# Editing a nanobody against a Bacillaceae sporulation protein

Target sporulation protein: MMLKDYLTKMKIGLPKTMVHLDRDVYVAGSVINGTIEIKGGLIKNKIKRYDIDLISTDTHDSIEETLNSHSVFCSLECCPNQTGKISFLLNVPDDIQHISNDFFNYSLSINIDFGNANNITQNVPILIDRH

Starting nanobody, numbered sequentially along the chain: AVQLQASGGGFVQPGGSLRLSCAASGFTVRYKVMNWFRQAPGKEREFVSEISGSGDNTYYADSVKGRFTISRDNSKNTVYLQMNSLRAEDTATYYCAKRQPSRSGGTRYDYWGQGTQVTVSS

Predicted starting complex, target first:
């Protein structure tokens, strides 16, 4: 055991992710259609849950707000030398308060949980325009 | 201030039913991932149910699946747990919580409050 197990406990050798979105720019009320590619790590892992959170960040004070979340409990295997895909849909709320794009940044925060405090997180900037 | 206030607990006989309420203030439950947990004396807090913010996905611990139903009423800013066919093993303090992405990665649960006691006894 142990080098692979040791590296995994240090979060080295976990699967790698890449996120693909269907659009560059979204509007309130639209649907984000995305795909998460997951390349297997050093050992077999099982995905216990994944979360996609739409986040706004106020540029003046860096305060974050979660605008919508999609969470899925699952039992997906993630094997070494394999690439899997997860497709997701996430609504952009139609009641987003949108005073100026200069005041808010938006992103998707993606979390994949393997259990035992083993997780990976990826943040993806996105643009949300008025109408 | 942000708060979650759980209520609706009580004493009930085995086979009975209760509906718990989790009223939120300081944020809206619409689009949020919301949870119920429970803790019996001398035991660790355990997951009971989750309702997703996107779509009406709901999840349950195996011990309660088929008996408990989580739901949300956005107009009242409240999450519910309908508990049917109650058993002595369901005796616990029930807490609701809001899931939040953690800055260090992963997930945390916030705004636990004091919970509401459910006691199932003949």
């Amino acid at each position: 055991m142990m080098l692979k197990d040791y590296l995994t406990k240090m979060k080295i050798g976990l699967p790698k992710t890449m996120v693909h979105l269907d659009r560059d720019v979204y509007v309130a009320g639209s649907v984000i259609n995305g795909t998460i590619e997951i390349k297997g790590g050093l050992i077999k892992n099982k995905i216990k849950r994944y979360d996609i959170d739409l986040i706004s960040t106020d540029t003046h004070d860096s305060i974050e707000e979660t605008l919508n979340s999609h969470s899925v409990f699952c039992s997906l295997e993630c094997c070494p030398n394999q690439t899997g895909k997860i497709s997701f849909l996430l609504n952009v709320p139609d009641d987003i308060q949108h005073i100026s794009n200069d005041f808010f940044n938006y992103s998707l925060s993606i979390n994949i949980d393997f259990g035992n405090a083993n997780n990976i997180t990826q943040n993806v900037p996105i643009l949300i325009d008025r109408h | 201030a942000v708060q979650l206030q759980a209520s609706g607990g009580g004493f009930v006989q085995p086979g009975g039913s209760l509906r718990l309420s989790c009223a939120a203030s300081g944020f809206t439950v619409r689009y949020k991932v919301m949870n119920w947990f429970r803790q019996a004396p001398g035991k660790e807090r355990e997951f009971v149910s989750e309702i997703s913010g996107s779509g009406d996905n709901t999840y349950y611990a195996d011990s309660v699946k088929g008996r408990f139903t989580i739901s949300r009423d956005n107009s009242k800013n409240t999450v519910y747990l309908q508990m049917n066919s109650l058993r002595a093993e369901d005796t616990a303090t029930y807490y609701c919580a809001k899931r939040q992405p953690s800055r260090s990665g992963g997930t945390r649960y916030d705004y636990w409050g004091q919970g509401t006691q459910v006691t199932v006894s003949s």

All structures, and all verdicts on whether binding rises, falls or holds, are computed rather than measured.

## p.Thr107Ser

Suppose someone makes p.Thr107Ser in CDR3. Would that be an upgrade for binding?

Prediction: No, a downgrade. Threonine grazes target Asp51 and Asn111, whereas serine grazes target Arg49. Despite new contacts elsewhere, binder Ser54 loses its backbone hydrogen bond with target Ser69, which may explain the drop. The start remains the working design.

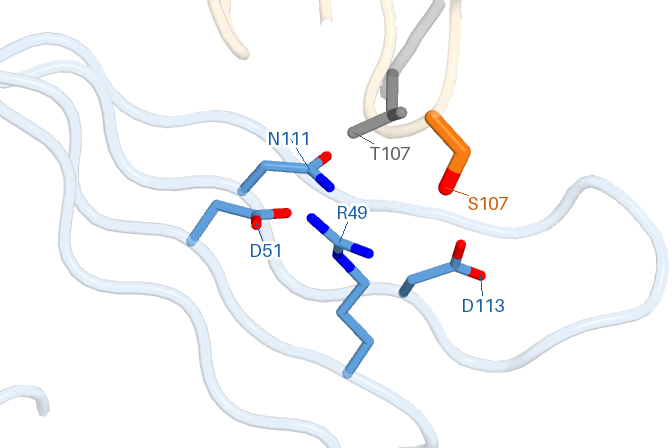
p.Thr107Ser, old side chain gray and new orange, with target Arg49, Asp51, Asn111 and Asp113 in blue. In every panel, a dashed line is a polar contact in that particular model; the description keeps to bonds found in a majority of the models.

## p.Arg99Ser

Will p.Arg99Ser in CDR3 let the binder engage the target more strongly?

Prediction: No, far less strongly. Arginine forms salt bridges with target Asp51 and Asp53. Short, neutral serine cannot replace them, and the variant cannot be placed reliably on the target.

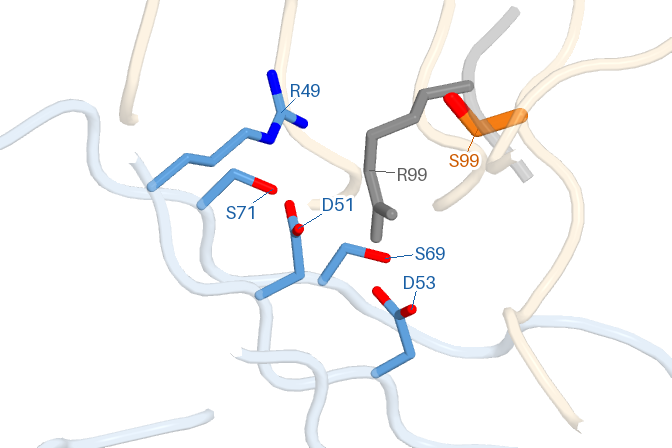
p.Arg99Ser with target Arg49, Asp51 and Asp53.

## p.Gly55Asp

Do you think p.Gly55Asp in CDR2 leaves the target bound more firmly?

Prediction: Yes, more firmly. Glycine has no lasting contact, while aspartate brushes target His70. A polar attraction may help, though so light a contact is a thin explanation. Asp55 joins the working design.

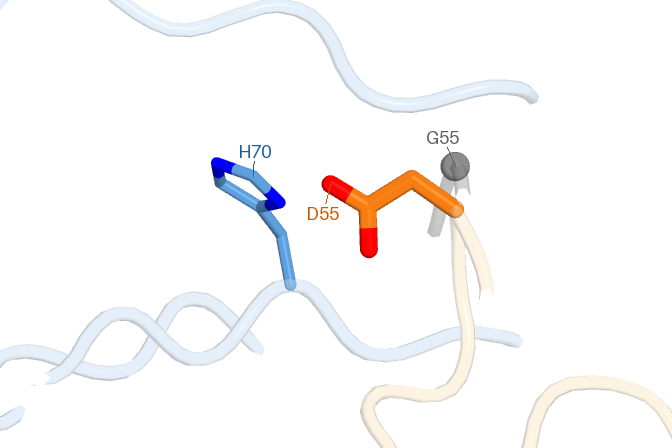
p.Gly55Asp with target His70.

## p.Pro101Glu

What is the binding outcome of p.Pro101Glu in CDR3?

Prediction: No meaningful shift. Proline rests against target Asp53, Ile55 and Ser109. Glutamate keeps only Ile55 of these but hydrogen-bonds to target Thr66, apparently an even trade. Pro101 stays.

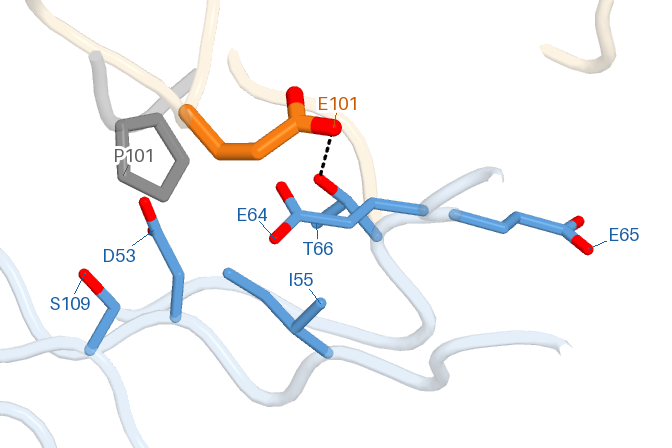
p.Pro101Glu with target Asp53, Ile55, Thr66 and Ser109.

## p.Arg99Tyr

Is p.Arg99Tyr in CDR3 an upgrade?

Prediction: No, a large downgrade. As with serine, no dependable bound arrangement emerges. Tyrosine offers bulk but cannot form arginine's salt bridges with target Asp51 and Asp53, suggesting that positive charge matters here.

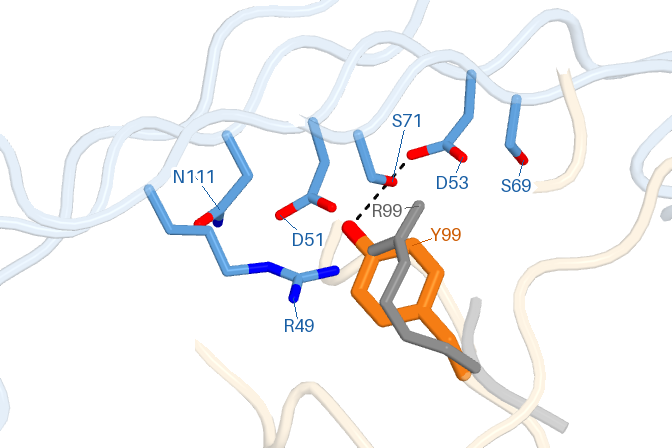
p.Arg99Tyr with target Arg49, Asp51 and Asp53.

## p.Tyr31Glu

Compare the CDR1 variant p.Tyr31Glu with the working design: which binds more tightly?

Prediction: The working design, by far. Tyrosine lies against target Asn68 and Pro93 and shares a backbone hydrogen bond with target Ser69. Glutamate only skims target Leu67, Asn68 and Ser69, and binder Gly53 also loses its bond to that serine. A flexible, charged side chain seems a poor substitute for the ring.

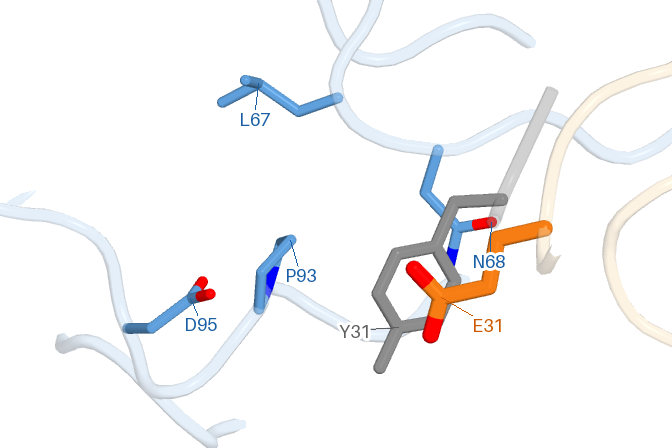
p.Tyr31Glu with target Leu67, Asn68, Pro93 and Asp95.

## p.Tyr109Leu

Suppose someone swaps in p.Tyr109Leu in CDR3. Would binding benefit?

Prediction: No, more of a wash. In the working design, tyrosine only grazes target Arg49, so leucine's lack of contact probably costs little. Tyr109 stays.

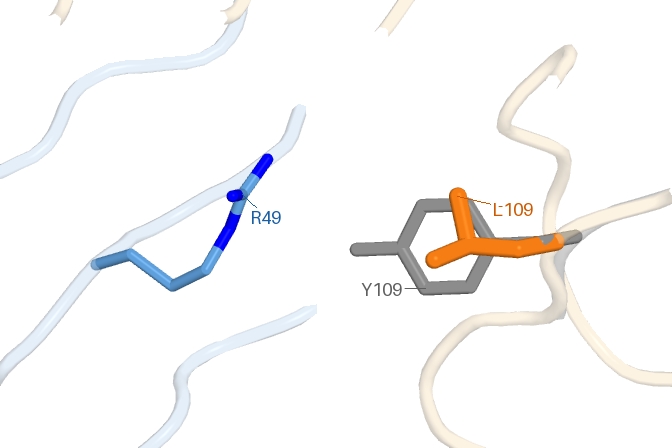
p.Tyr109Leu with target Arg49.

## p.Thr107Ser alongside Asp55

With Asp55 now in the binder, will p.Thr107Ser let it engage the target more strongly?

Prediction: Yes, more strongly. Threonine lightly meets target Asn111, while serine brushes target Arg49 and Asp51, and binder Pro101 loses contact with target Ser109. These contacts do not explain the gain, but the reversal suggests that an edit's effect depends on its background. Ser107 is carried forward.

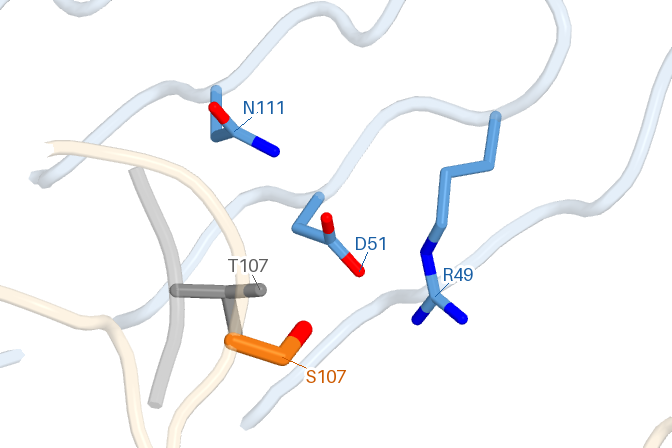
p.Thr107Ser with target Arg49, Asp51 and Asn111.

## p.Asp110Arg

In your view, does the CDR3 variant p.Asp110Arg hold the target more firmly than the working design?

Prediction: No, less firmly. Neither residue keeps contact with the target. Binder CDR2 contacts shift around target Ser69 and His70, but they do not clearly explain the cost of this charge reversal.

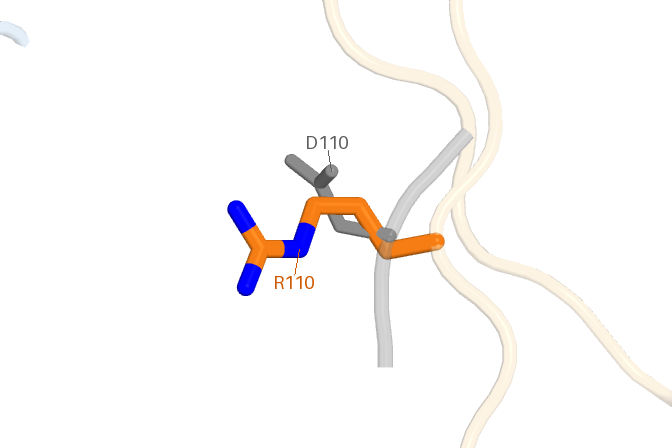
p.Asp110Arg, with no target residue near enough to draw.

## p.Tyr31Leu

What does p.Tyr31Leu in CDR1 do to binding?

Prediction: A large reduction. Leucine preserves tyrosine's contacts with target Asn68, Ser69 and Pro93. Elsewhere some bonds form, while binder Ser54 and Gly106 lose hydrogen bonds to target His70 and Asn111, respectively. Taken with the glutamate variant, this suggests that the broad aromatic ring itself matters.

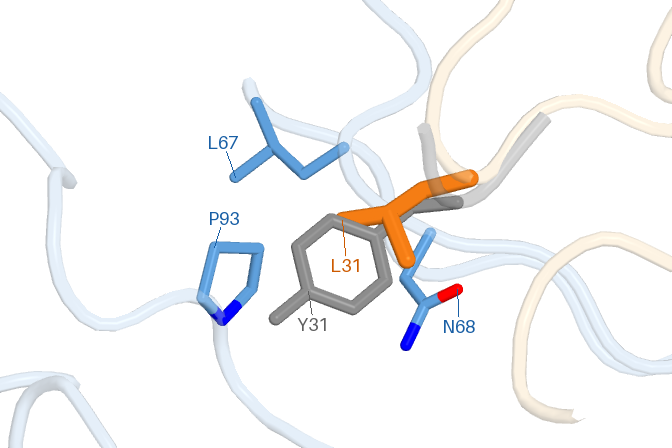
p.Tyr31Leu with target Leu67, Asn68 and Pro93.

## p.Ser102Pro

Is p.Ser102Pro in CDR3 an upgrade?

Prediction: No, a steep downgrade. Serine has no stable target contact. Proline presses against target Asn111, but binder Gly106 loses its backbone hydrogen bond to that residue. Proline's rigid ring may distort the loop.

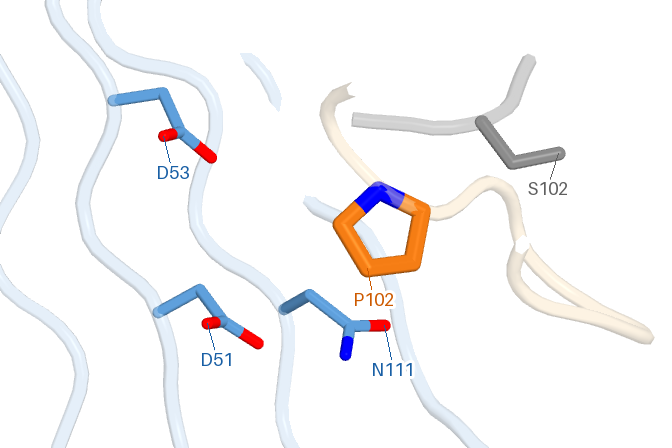
p.Ser102Pro with target Asp51, Asp53 and Asn111.

## p.Glu50Asp

Set the CDR2 variant p.Glu50Asp beside the working design: which binds more tightly?

Prediction: The working design, by a wide margin. Both acids form a salt bridge with target Arg49, but the shorter aspartate loses contact with target Phe73. Binder Tyr59 also loses its hydrogen bond to the backbone of target Ser71. Charge without reach appears insufficient.

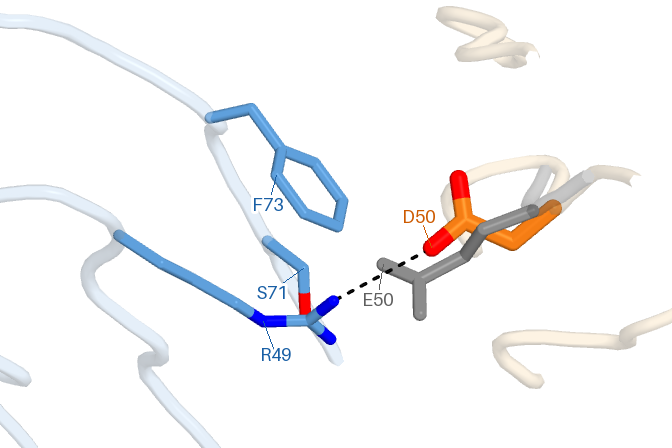
p.Glu50Asp with target Arg49, Ser71 and Phe73.

## p.Val33Ala

Suppose someone introduces p.Val33Ala in CDR1. Would that be an upgrade?

Prediction: Yes, an upgrade. Valine sits against target Ser69, while alanine only skims Ser69 and Ser71. Binder Ser52 now nestles against target Ser71, and binder Glu50 hydrogen-bonds to it, despite nearing the like charge of target Asp51. The smaller side chain may let CDR2 settle closer. Ala33 joins the working design.

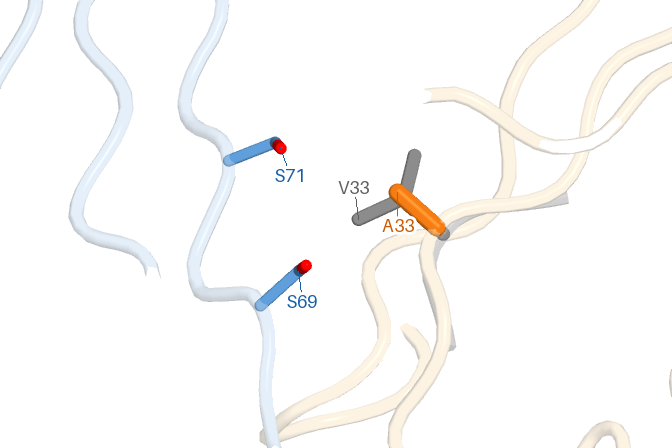
p.Val33Ala with target Ser69 and Ser71.

## p.Tyr59Ile

Will p.Tyr59Ile in CDR2 make the binder grip more strongly?

Prediction: No, less strongly. Isoleucine still covers target Ser71, Val72 and Phe73, but has no hydroxyl to keep tyrosine's hydrogen bond to the Ser71 backbone. Binder Tyr31 also loses its backbone bond with target Ser69. Both losses plausibly contribute.

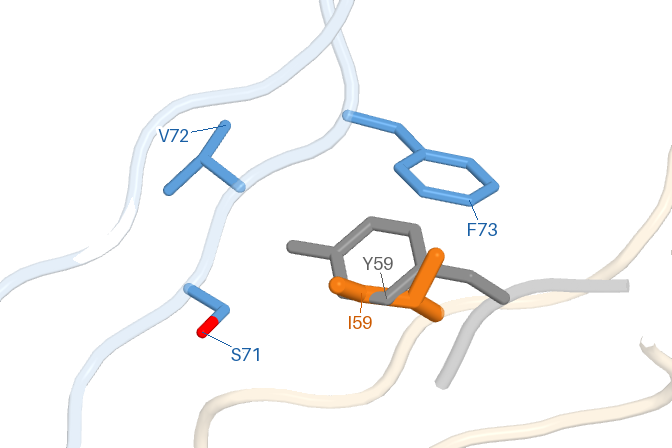
p.Tyr59Ile with target Ser71, Val72 and Phe73.

## p.Gly53Thr

Would you expect p.Gly53Thr in CDR2 to leave the target bound more firmly?

Prediction: No, far less firmly. Glycine pairs backbone to backbone with target Ser69. Threonine makes a different hydrogen bond to that backbone, while binder Glu50 and Ser52 lose contacts with target Ser71. A branched side chain probably crowds this close approach.

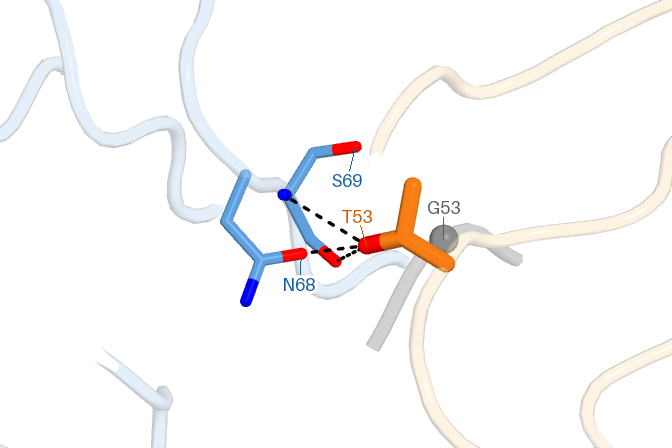
p.Gly53Thr with target Asn68 and Ser69.

## p.Ser52Met

What is the binding outcome of p.Ser52Met in CDR2?

Prediction: A large reduction. Serine hydrogen-bonds to the backbone of target Ser71. Methionine lies against target Ser71 and Phe73 but gives up that bond, and binder framework residue Phe47 loses contact with Phe73. Nonpolar bulk apparently cannot replace a well-placed hydroxyl.

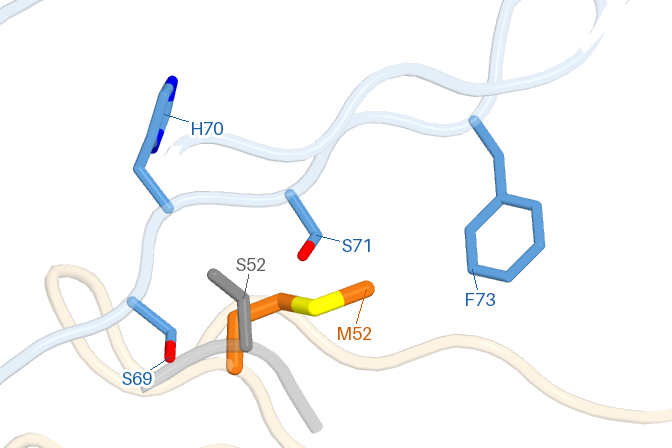
p.Ser52Met with target Ser69, His70, Ser71 and Phe73.

## p.Val33Ala/p.Gly55Asp/p.Thr107Ser

The best design of the series carries these three edits and is predicted to bind far better than the start, with a confidently modelled interface.

Final sequence: AVQLQASGGGFVQPGGSLRLSCAASGFTVRYKAMNWFRQAPGKEREFVSEISGSDDNTYYADSVKGRFTISRDNSKNTVYLQMNSLRAEDTATYYCAKRQPSRSGGSRYDYWGQGTQVTVSS

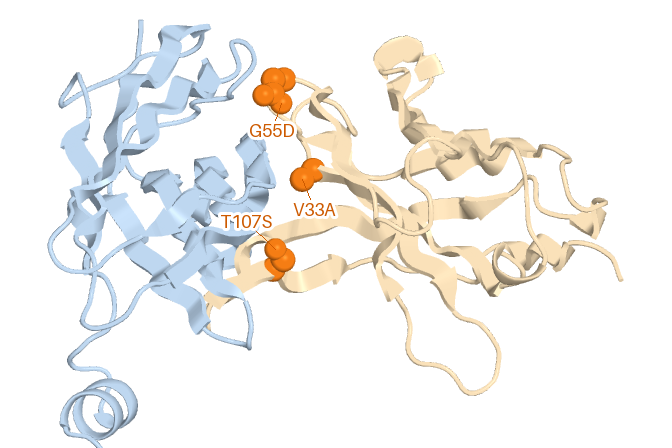
The final complex, target pale blue and binder pale orange, with side chains that differ from the start as orange spheres.

## What this target wants from a binder

The predictions favor a close fit along the target strand from Asn68 to Phe73. On the binder, that means tyrosine at 31 and 59, a small hydrogen-bonding side chain at 52, and glycine at 53, whose backbone joins those of Tyr31 and Ser54 in bonding to target Ser69. Alanine at 33 seems to leave room for this fit.

They also favor long, complementary charges: binder Arg99 for target Asp51 and Asp53, and binder Glu50 for target Arg49. Among the binder's lighter contacts, Asp55 is preferred, as is Ser107 once Asp55 is present. Positions 101 and 109 each tolerate the one replacement tried.

The predictions argue against removing the charge at binder position 99 or the ring at 31, shortening Glu50, enlarging 52 or 53, and placing proline at 102. Isoleucine at 59 and arginine at 110 carry smaller predicted costs.